# Designing a Minibinder for a Mor Activator Domain

The surface to be covered is helical and mixed in character: greasy leucines, alanines and methionines lie among arginines, acids and a histidine. It belongs to the Mor transcription activator domain-containing protein from Pseudomonadota, and the binder is a 69-residue minibinder. All structures and all verdicts on binding below are computed, not measured; whether any design truly binds is unknown.

Target sequence: MGMRKHLTAAEAAVLDAVLPAGLTDEMRDVALCLYEALALEDSRAGQQQPAGDWLADLQRLARMAALQLQHLAREKGGRAIYLAKGVAMYLSARDRQMCDRFTGNNYRQLAAEFDLTEMRVRQIVDAWQREQFTRRQGLLPGLD

Starting binder sequence: SLLSEEDLPLYFQLFAEFALYFLKNGEMSDDNLEKMSREFLEVFFEMIDSGEPPNPPEIVREVKRRVNS

Folding the sequences together gives this model.
């Protein structure tokens, strides 16, 4: 589906090479959203073999996104990371579209449709379900 | 209560403007990335905590001052 421009696997791998080991799925999601938001603004996005100045710029953007994640985690603890997960869902129209189509068990179908792993689909859907549950609890007595 | 869900879209908007400004102007170097990233977050929270509306040129100016001091 080509509704929204995406980074190539090679461009996304630049971020993976910079992220520290042991990050939670939620932290990785925030870093990816930051990185994609920046990288997709550049007309050079979409290269199968990024090289030269574009690769160098991707590496800088990836490091900047990873550093923001690290600072958010350090300065604000788990509360900041929880809020950042909500923003990751807000920032990704692809992920919202995927979650809208989740039927409760179609992980493999969504993984194939959106070119993601089943594990990544589970990560995204689980974050969305937690947000929906939180909103329903806040709305039980009086829905805005 | 320190950082509301309402503030997060503003944070990401300002971070993107900040990072793209420094990248486009050749001011984002390997040597200053960590300090720039830290100072952006500190300046952002200081503005939120003070109640003043964040302003992208002010954030850029203040981070430049702190990184270069």
């Amino acid at each position: 589906m080509g509704m929204r421009k995406h980074l190539t696997a090679a461009e996304a791998a630049v971020l993976d090479a910079v992220l520290p080991a042991g990050l939670t799925d939620e932290m990785r999601d925030v870093a990816l959203c930051l990185y994609e938001a920046l990288a997709l603004e550049d007309s050079r996005a979409g290269q199968q073999q990024p090289a030269g100045d574009w690769l160098a710029d991707l590496q800088r953007l990836a490091r900047m996104a990873a550093l923001q994640l690290q600072h958010l985690a350090r300065e604000k603890g788990g509360r900041a990371i929880y809020l950042a997960k909500g923003v990751a869902m807000y920032l990704s129209a692809r992920d919202r579209q995927m979650c809208d189509r989740f039927t409760g068990n179609n992980y493999r179908q969504l993984a194939a449709e959106f070119d993601l792993t089943e594990m990544r689909v589970r990560q995204i859907v689980d974050a969305w379900q937690r947000e929906q549950f939180t909103r329903r609890q806040g709305l039980l007595p009086g829905l805005d | 209560s320190l950082l509301s869900e309402e503030d997060l879209p503003l944070y990401f908007q300002l971070f993107a403007e900040f990072a793209l400004y420094f990248l486009k102007n050749g001011e984002m170097s390997d040597d200053n990335l960590e300090k720039m990233s830290r100072e952006f977050l500190e300046v952002f929270f200081e503005m939120i905590d003070s109640g003043e509306p964040p302003n992208p040129p002010e954030i850029v100016r203040e981070v430049k001052r702190r990184v270069n001091s």

In the starting model, the binder's helix 1 lays F12 and F15 on the target's L34, with Y11 hydrogen-bonded to the target's Q68. Helix 2 places L33, S37 and L41 along the target's R63, M64, L67, Q68, H71 and L72. Between the helices, the loop residue D30 pairs its negative charge with the target's R60 and R63. Each variant below is compared with the template, meaning the best design so far.

## 1. F18→L

What happens when F18, on helix 1, becomes leucine?

The variant is disfavored by the calculation, and the template stays. F18 makes only slight contact with the target's M64, and with leucine there the model finds no reliable placement of the binder. So small a contact does not explain the loss.

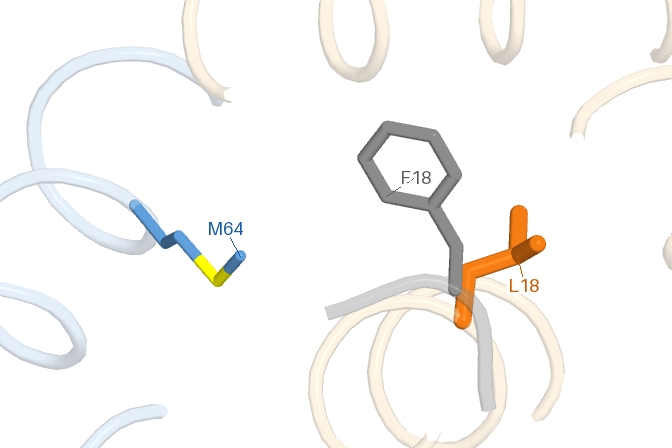
Close-up of F18→L beside the target's M64, with the old side chain in gray, the new one in orange and the target in blue. In every panel, a dashed line is a polar contact in that particular model; the text counts only contacts that most of the models share.

## 2. L41→V

Can L41, on helix 2, be trimmed to valine?

The modelled interaction is essentially unchanged, so the template is kept. L41 touches the target's H71 and L72; V41 keeps only H71, probably because it is shorter. The binder also shifts: L3 gains a backbone hydrogen bond to the target's K76, while F45 leaves that same residue.

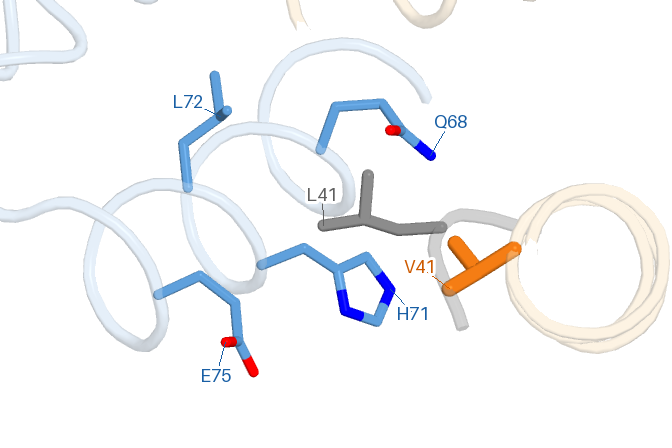
Close-up of L41→V with the target's Q68, H71, L72 and E75.

## 3. Y11→L + L41→V

What if the valine at 41 is joined by a leucine at Y11, on helix 1?

By the model, this variant is less likely to bind, and the template remains as it was. Y11 hydrogen-bonds to the target's Q68 and rests on L72, but the double variant has no dependable pose. As L41→V alone leaves the prediction level, suspicion falls on Y11→L; leucine cannot make a side-chain hydrogen bond.

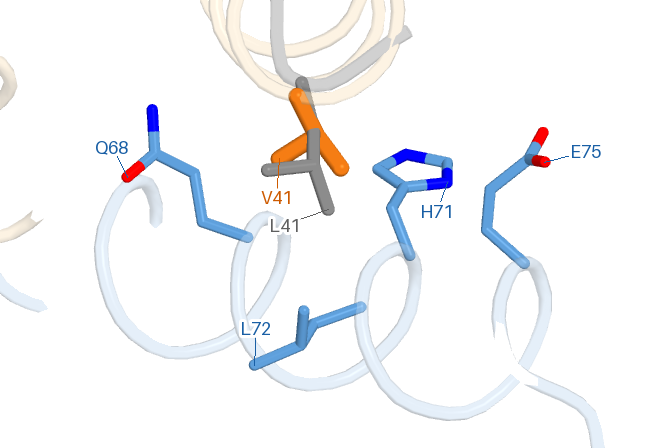
Close-up of the L41→V change in this double variant, with the target's Q68, H71, L72 and E75.

## 4. L8→A

How much does the leucine at position 8, on helix 1, matter if it is cut back to alanine?

The calculation neither favors nor disfavors the variant, and the template is not replaced. L8 sits against the target's L83, whereas A8 meets Y82 instead, where E5 now joins it. These new contacts may make up for the smaller side chain.

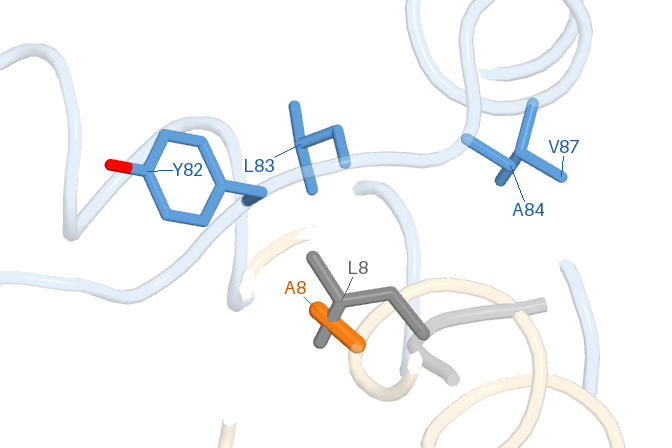
Close-up of L8→A with the target's Y82, L83, A84 and V87.

## 5. M28→Y + R38→F

Would aromatic rings serve better at M28, in the loop, and R38, on helix 2?

The modelled interaction gets weaker, so neither change is carried forward. M28 contacts the target's R60 and M64 and gives R60 a backbone hydrogen bond; R38 does likewise with H71. The variant's pose is too uncertain to show what replaces these contacts. Bulky rings may fit poorly here, but the pair cannot say which change does the harm.

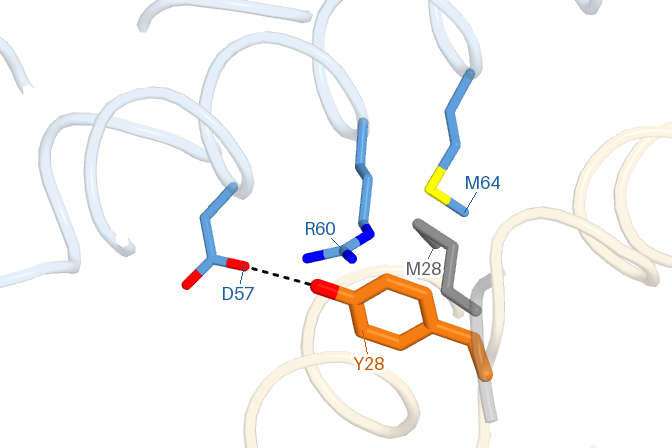
Close-up of M28→Y with the target's D57, R60 and M64.

## 6. P9→Q + F15→Y

Can two helix 1 positions, P9 and F15, take more polar side chains?

They can, with no real change in predicted binding, and the template stands. P9 leaves the target's Y90 and Q9 touches V87. F15 covers L34, M64 and Q68; Y15 gives up L34 but hydrogen-bonds to the backbone of M64. That bond, open to tyrosine's hydroxyl and not to phenylalanine, may offset the lost greasy contact. Elsewhere, Y11 gains Q68 and F45 gains L72, while A19 loses L38.

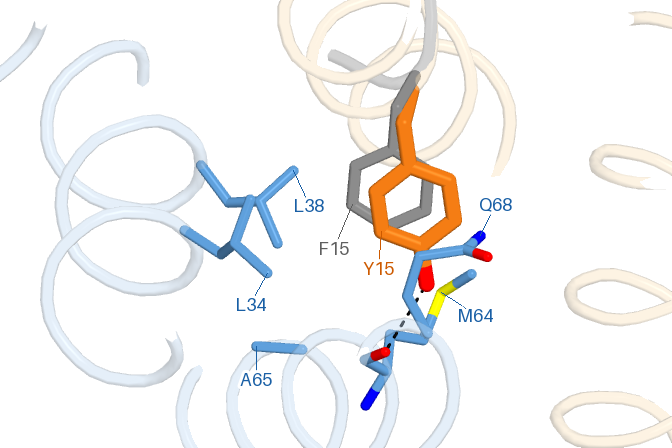
Close-up of F15→Y with the target's L34, L38, M64, A65 and Q68.

## 7. F12→V + L23→R

What follows from a smaller side chain at F12 and a charged one at L23, both on helix 1?

This variant is disfavored by the calculation, leaving the template in place. F12 covers the target's L34 and V87, and L23 covers D57 and L61, but the variant yields no trustworthy pose. Less bulk at 12 and a charge near L61 could each hurt; the two are not separated.

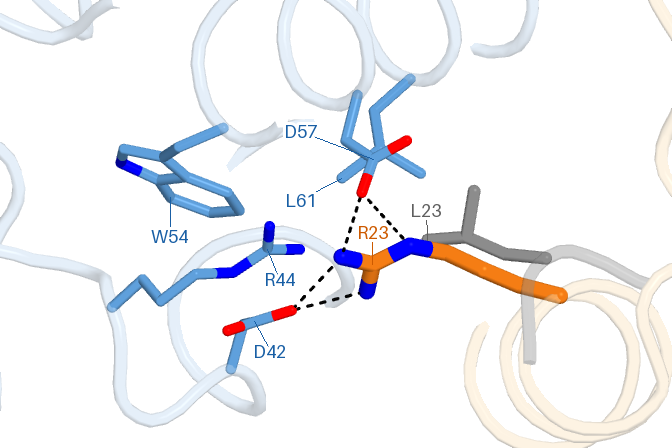
Close-up of L23→R with the target's D42, R44, W54, D57 and L61.

## 8. L33→F

Does a larger, aromatic side chain suit L33, at the start of helix 2?

The model rates the variant less likely to bind, and the template is retained. L33 lies on the target's R63 and M64, while F33 comes with no settled pose. The rigid ring is perhaps too bulky for this spot.

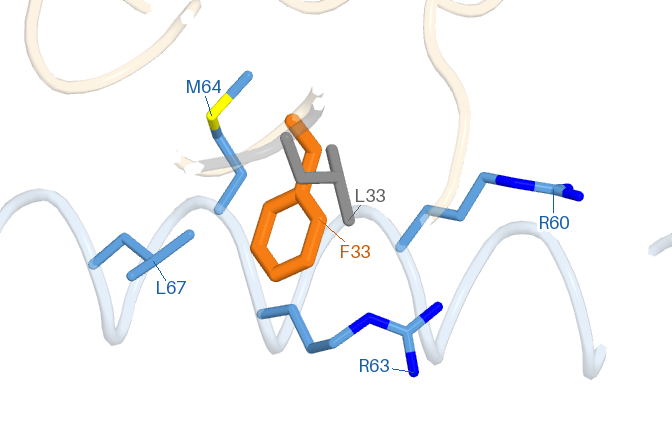
Close-up of L33→F, with the variant laid onto the template's pose, and the target's R60, R63, M64 and L67.

## 9. L33→F + E34→R

Does reversing the charge at the neighboring E34 alter the picture for F33?

Predicted binding is again weaker than the template's, and the template does not change. E34 contacts the target's L67, but this variant too lacks a clear pose. Since L33→F alone already fares worse, nothing firm can be said about R34.

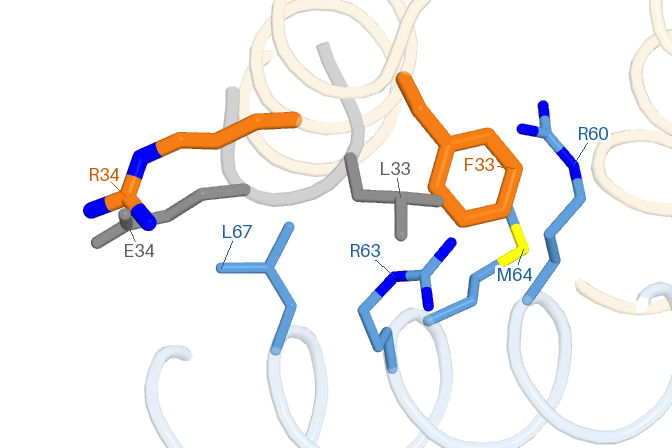
Close-up of L33→F + E34→R with the target's R60, R63, M64 and L67.

## 10. L3→Y + F45→Q

What if L3, in the loop before helix 1, gains a ring while F45, on helix 2, loses one?

The two designs come out level by the model, so the template carries on. L3 moves off the target's L83 as Y3 takes up K76, with a backbone hydrogen bond as well. F45 had touched K76; Q45 holds nothing steadily. In a shifted pose, one contact with K76 seems to stand in for the other.

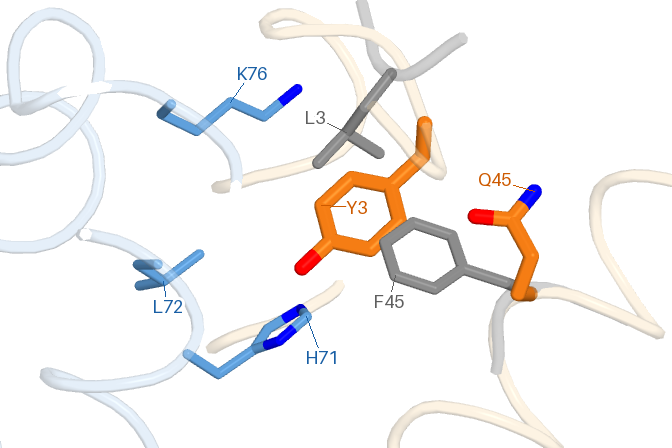
Close-up of L3→Y + F45→Q, with the old binder laid onto the new pose, and the target's H71, L72 and K76.

## 11. A16→R + A19→T

Can two small alanines on helix 1, A16 and A19, be put to more use?

The modelled interaction gets far stronger, and this variant becomes the new template. A16 hardly reaches the target's L38, while R16 covers A37, L38 and E41 and forms a salt bridge with E41. T19 keeps A19's contact with L38 and adds M64. Opposite charges at 16 and E41 are a likely help, though the two changes are untested apart. Y11 also gains Q68, F12 gains Y90 and E34 gains H71; F45 loses K76.

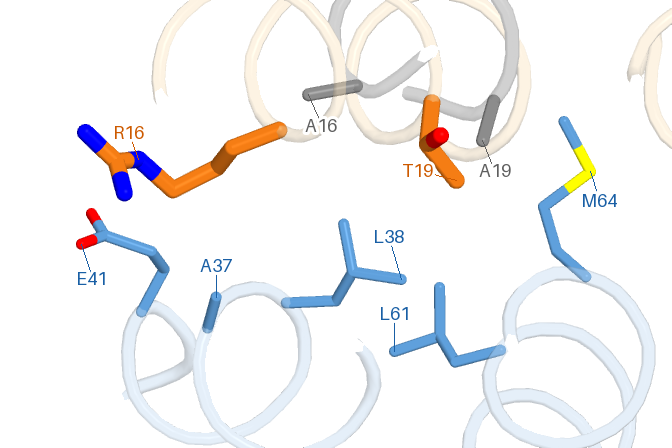
Close-up of A16→R + A19→T with the target's A37, L38, E41, L61 and M64.

## 12. P9→K

In this new template, what does a lysine do at P9?

Predicted binding holds steady, and the template is kept. P9 now has no lasting contact, and K9 reaches the target's Y90. The pose shifts: Y11 and F12 gain L72 and L20 gains L38, but Y11 and F15 lose L34 and F12 loses Y90. The gains and losses may roughly cancel.

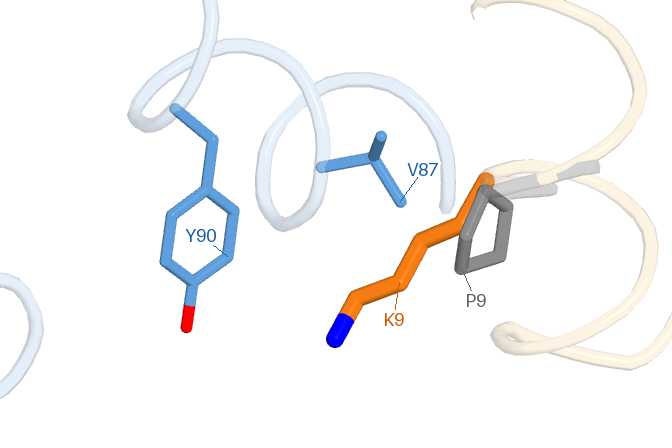
Close-up of P9→K, with the old binder laid onto the new pose, and the target's V87 and Y90.

## 13. L8→K + S37→A

Can L8 carry a charge while S37, on helix 2, gives up its hydroxyl?

The calculation disfavors the variant, so the template holds. K8 trades the target's Y90 for Y82 and G86. A37 keeps M64, L67 and its backbone hydrogen bond to Q68, but loses the side-chain hydrogen bonds S37 made there, as alanine has no polar group. That loss may contribute, though K8 could share the blame. Y11 also swaps L34 for L72, L20 gains L38 and E34 loses H71.

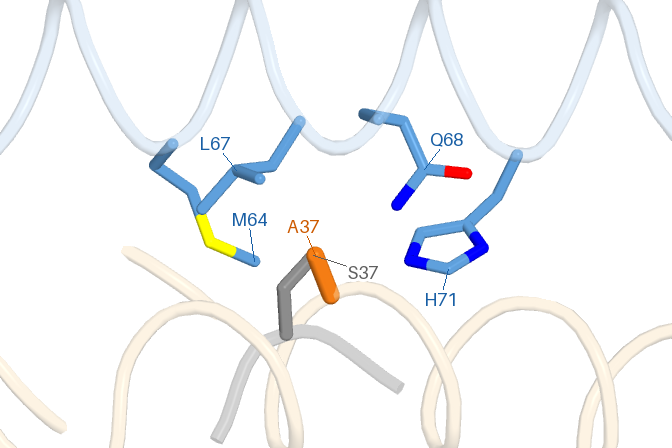
Close-up of S37→A with the target's M64, L67, Q68 and H71.

## 14. L33→M

How does position 33 respond to methionine?

By the model, this variant is more likely to bind, and it becomes the new template. In the previous one L33 touches only the target's R63; M33 spans R60, R63 and M64. Methionine's long, flexible chain probably adapts here better than a rigid ring. L3 gains L83 and F40 gains Q68, while F12 loses Y90 and M28 loses R60.

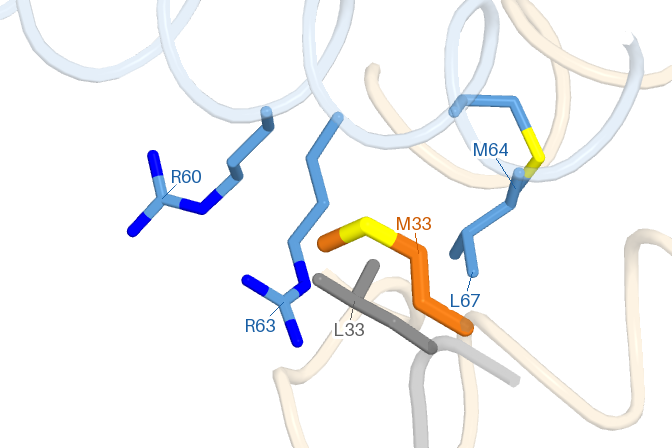
Close-up of L33→M with the target's R60, R63, M64 and L67.

## 15. M28→L

Is leucine an adequate stand-in for M28 in the loop?

The prediction barely moves, and the template stays. Both side chains rest on the target's M64, as might be expected of two greasy residues of similar size. S37 does lose a hydrogen bond to H71, without a visible cost.

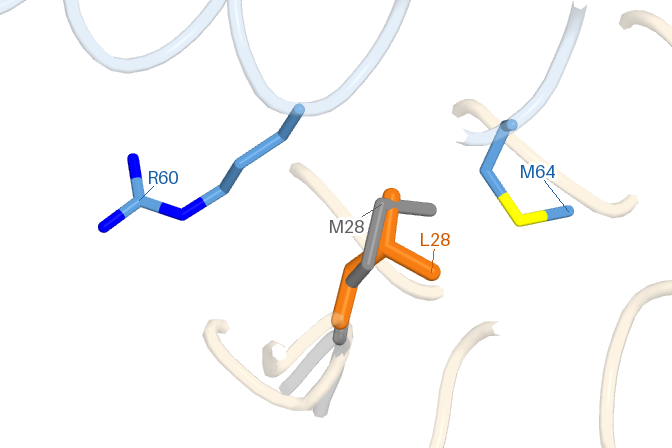
Close-up of M28→L with the target's R60 and M64.

## 16. L41→V

Does valine at 41 behave in the current template as it did in the starting one?

No: here the modelled interaction gets weaker, and the change is not kept. As before, V41 holds the target's H71 but drops L72, consistent with its smaller size. The pose shifts too. F12 gains L72, and R16 and L20 gain L38, but L3 loses L83, L8 loses G86 and Y11 loses L34. Those added losses may be why the trim now costs something.

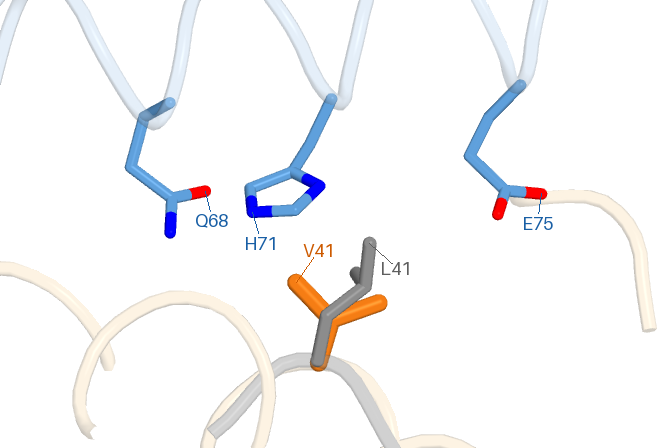
Close-up of L41→V, with the old binder laid onto the new pose, and the target's Q68, H71 and E75.

## The best design overall

The best design is the starting binder with A16→R, A19→T and L33→M. It is predicted to bind far better than the start, in a confidently modelled pose.

Final binder sequence: SLLSEEDLPLYFQLFREFTLYFLKNGEMSDDNMEKMSREFLEVFFEMIDSGEPPNPPEIVREVKRRVNS

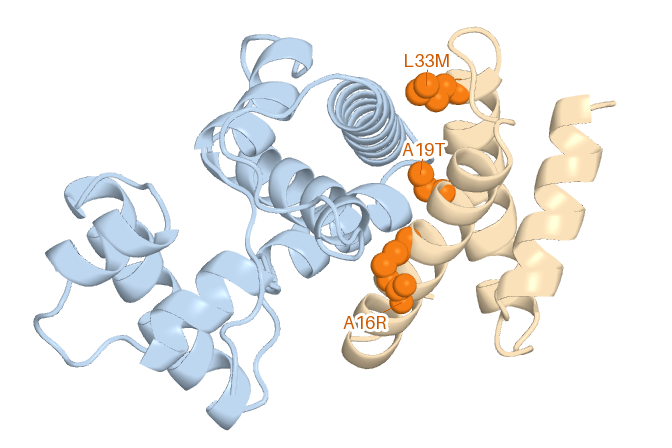
The whole final complex, with the target in pale blue, the binder in pale orange and the side chains that differ from the start as orange spheres.

## What this target wants from a binder

The predictions favor a greasy stripe on helix 1. In the final model F12 and F15 cover the target's L34, and L23 lies by L61. F15 tolerates tyrosine, tested alongside a change at P9. Shrinking F12 and charging L23 fails as a pair, so both are best left greasy. Y11 is worth keeping for its hydrogen bond to Q68. F18 also merits keeping, though its contacts do not say why.

Beside that stripe, the target's E41 invites a positive charge, which R16 supplies; T19 arrived with it, so their shares of the gain are unknown. On helix 2, position 33 wants a flexible, greasy side chain against R60, R63 and M64: methionine is favored over leucine, and phenylalanine is disfavored. Position 41 should stay leucine to reach both H71 and L72. S37 offers hydrogen bonds to Q68 and H71, and its removal is suspect but not proven harmful.

Some positions are forgiving. P9 accepts glutamine or lysine, M28 accepts leucine, and L8 accepts alanine in the starting design. Best avoided, on these predictions, are bulky rings at 33, and the pairing of rings at 28 and 38.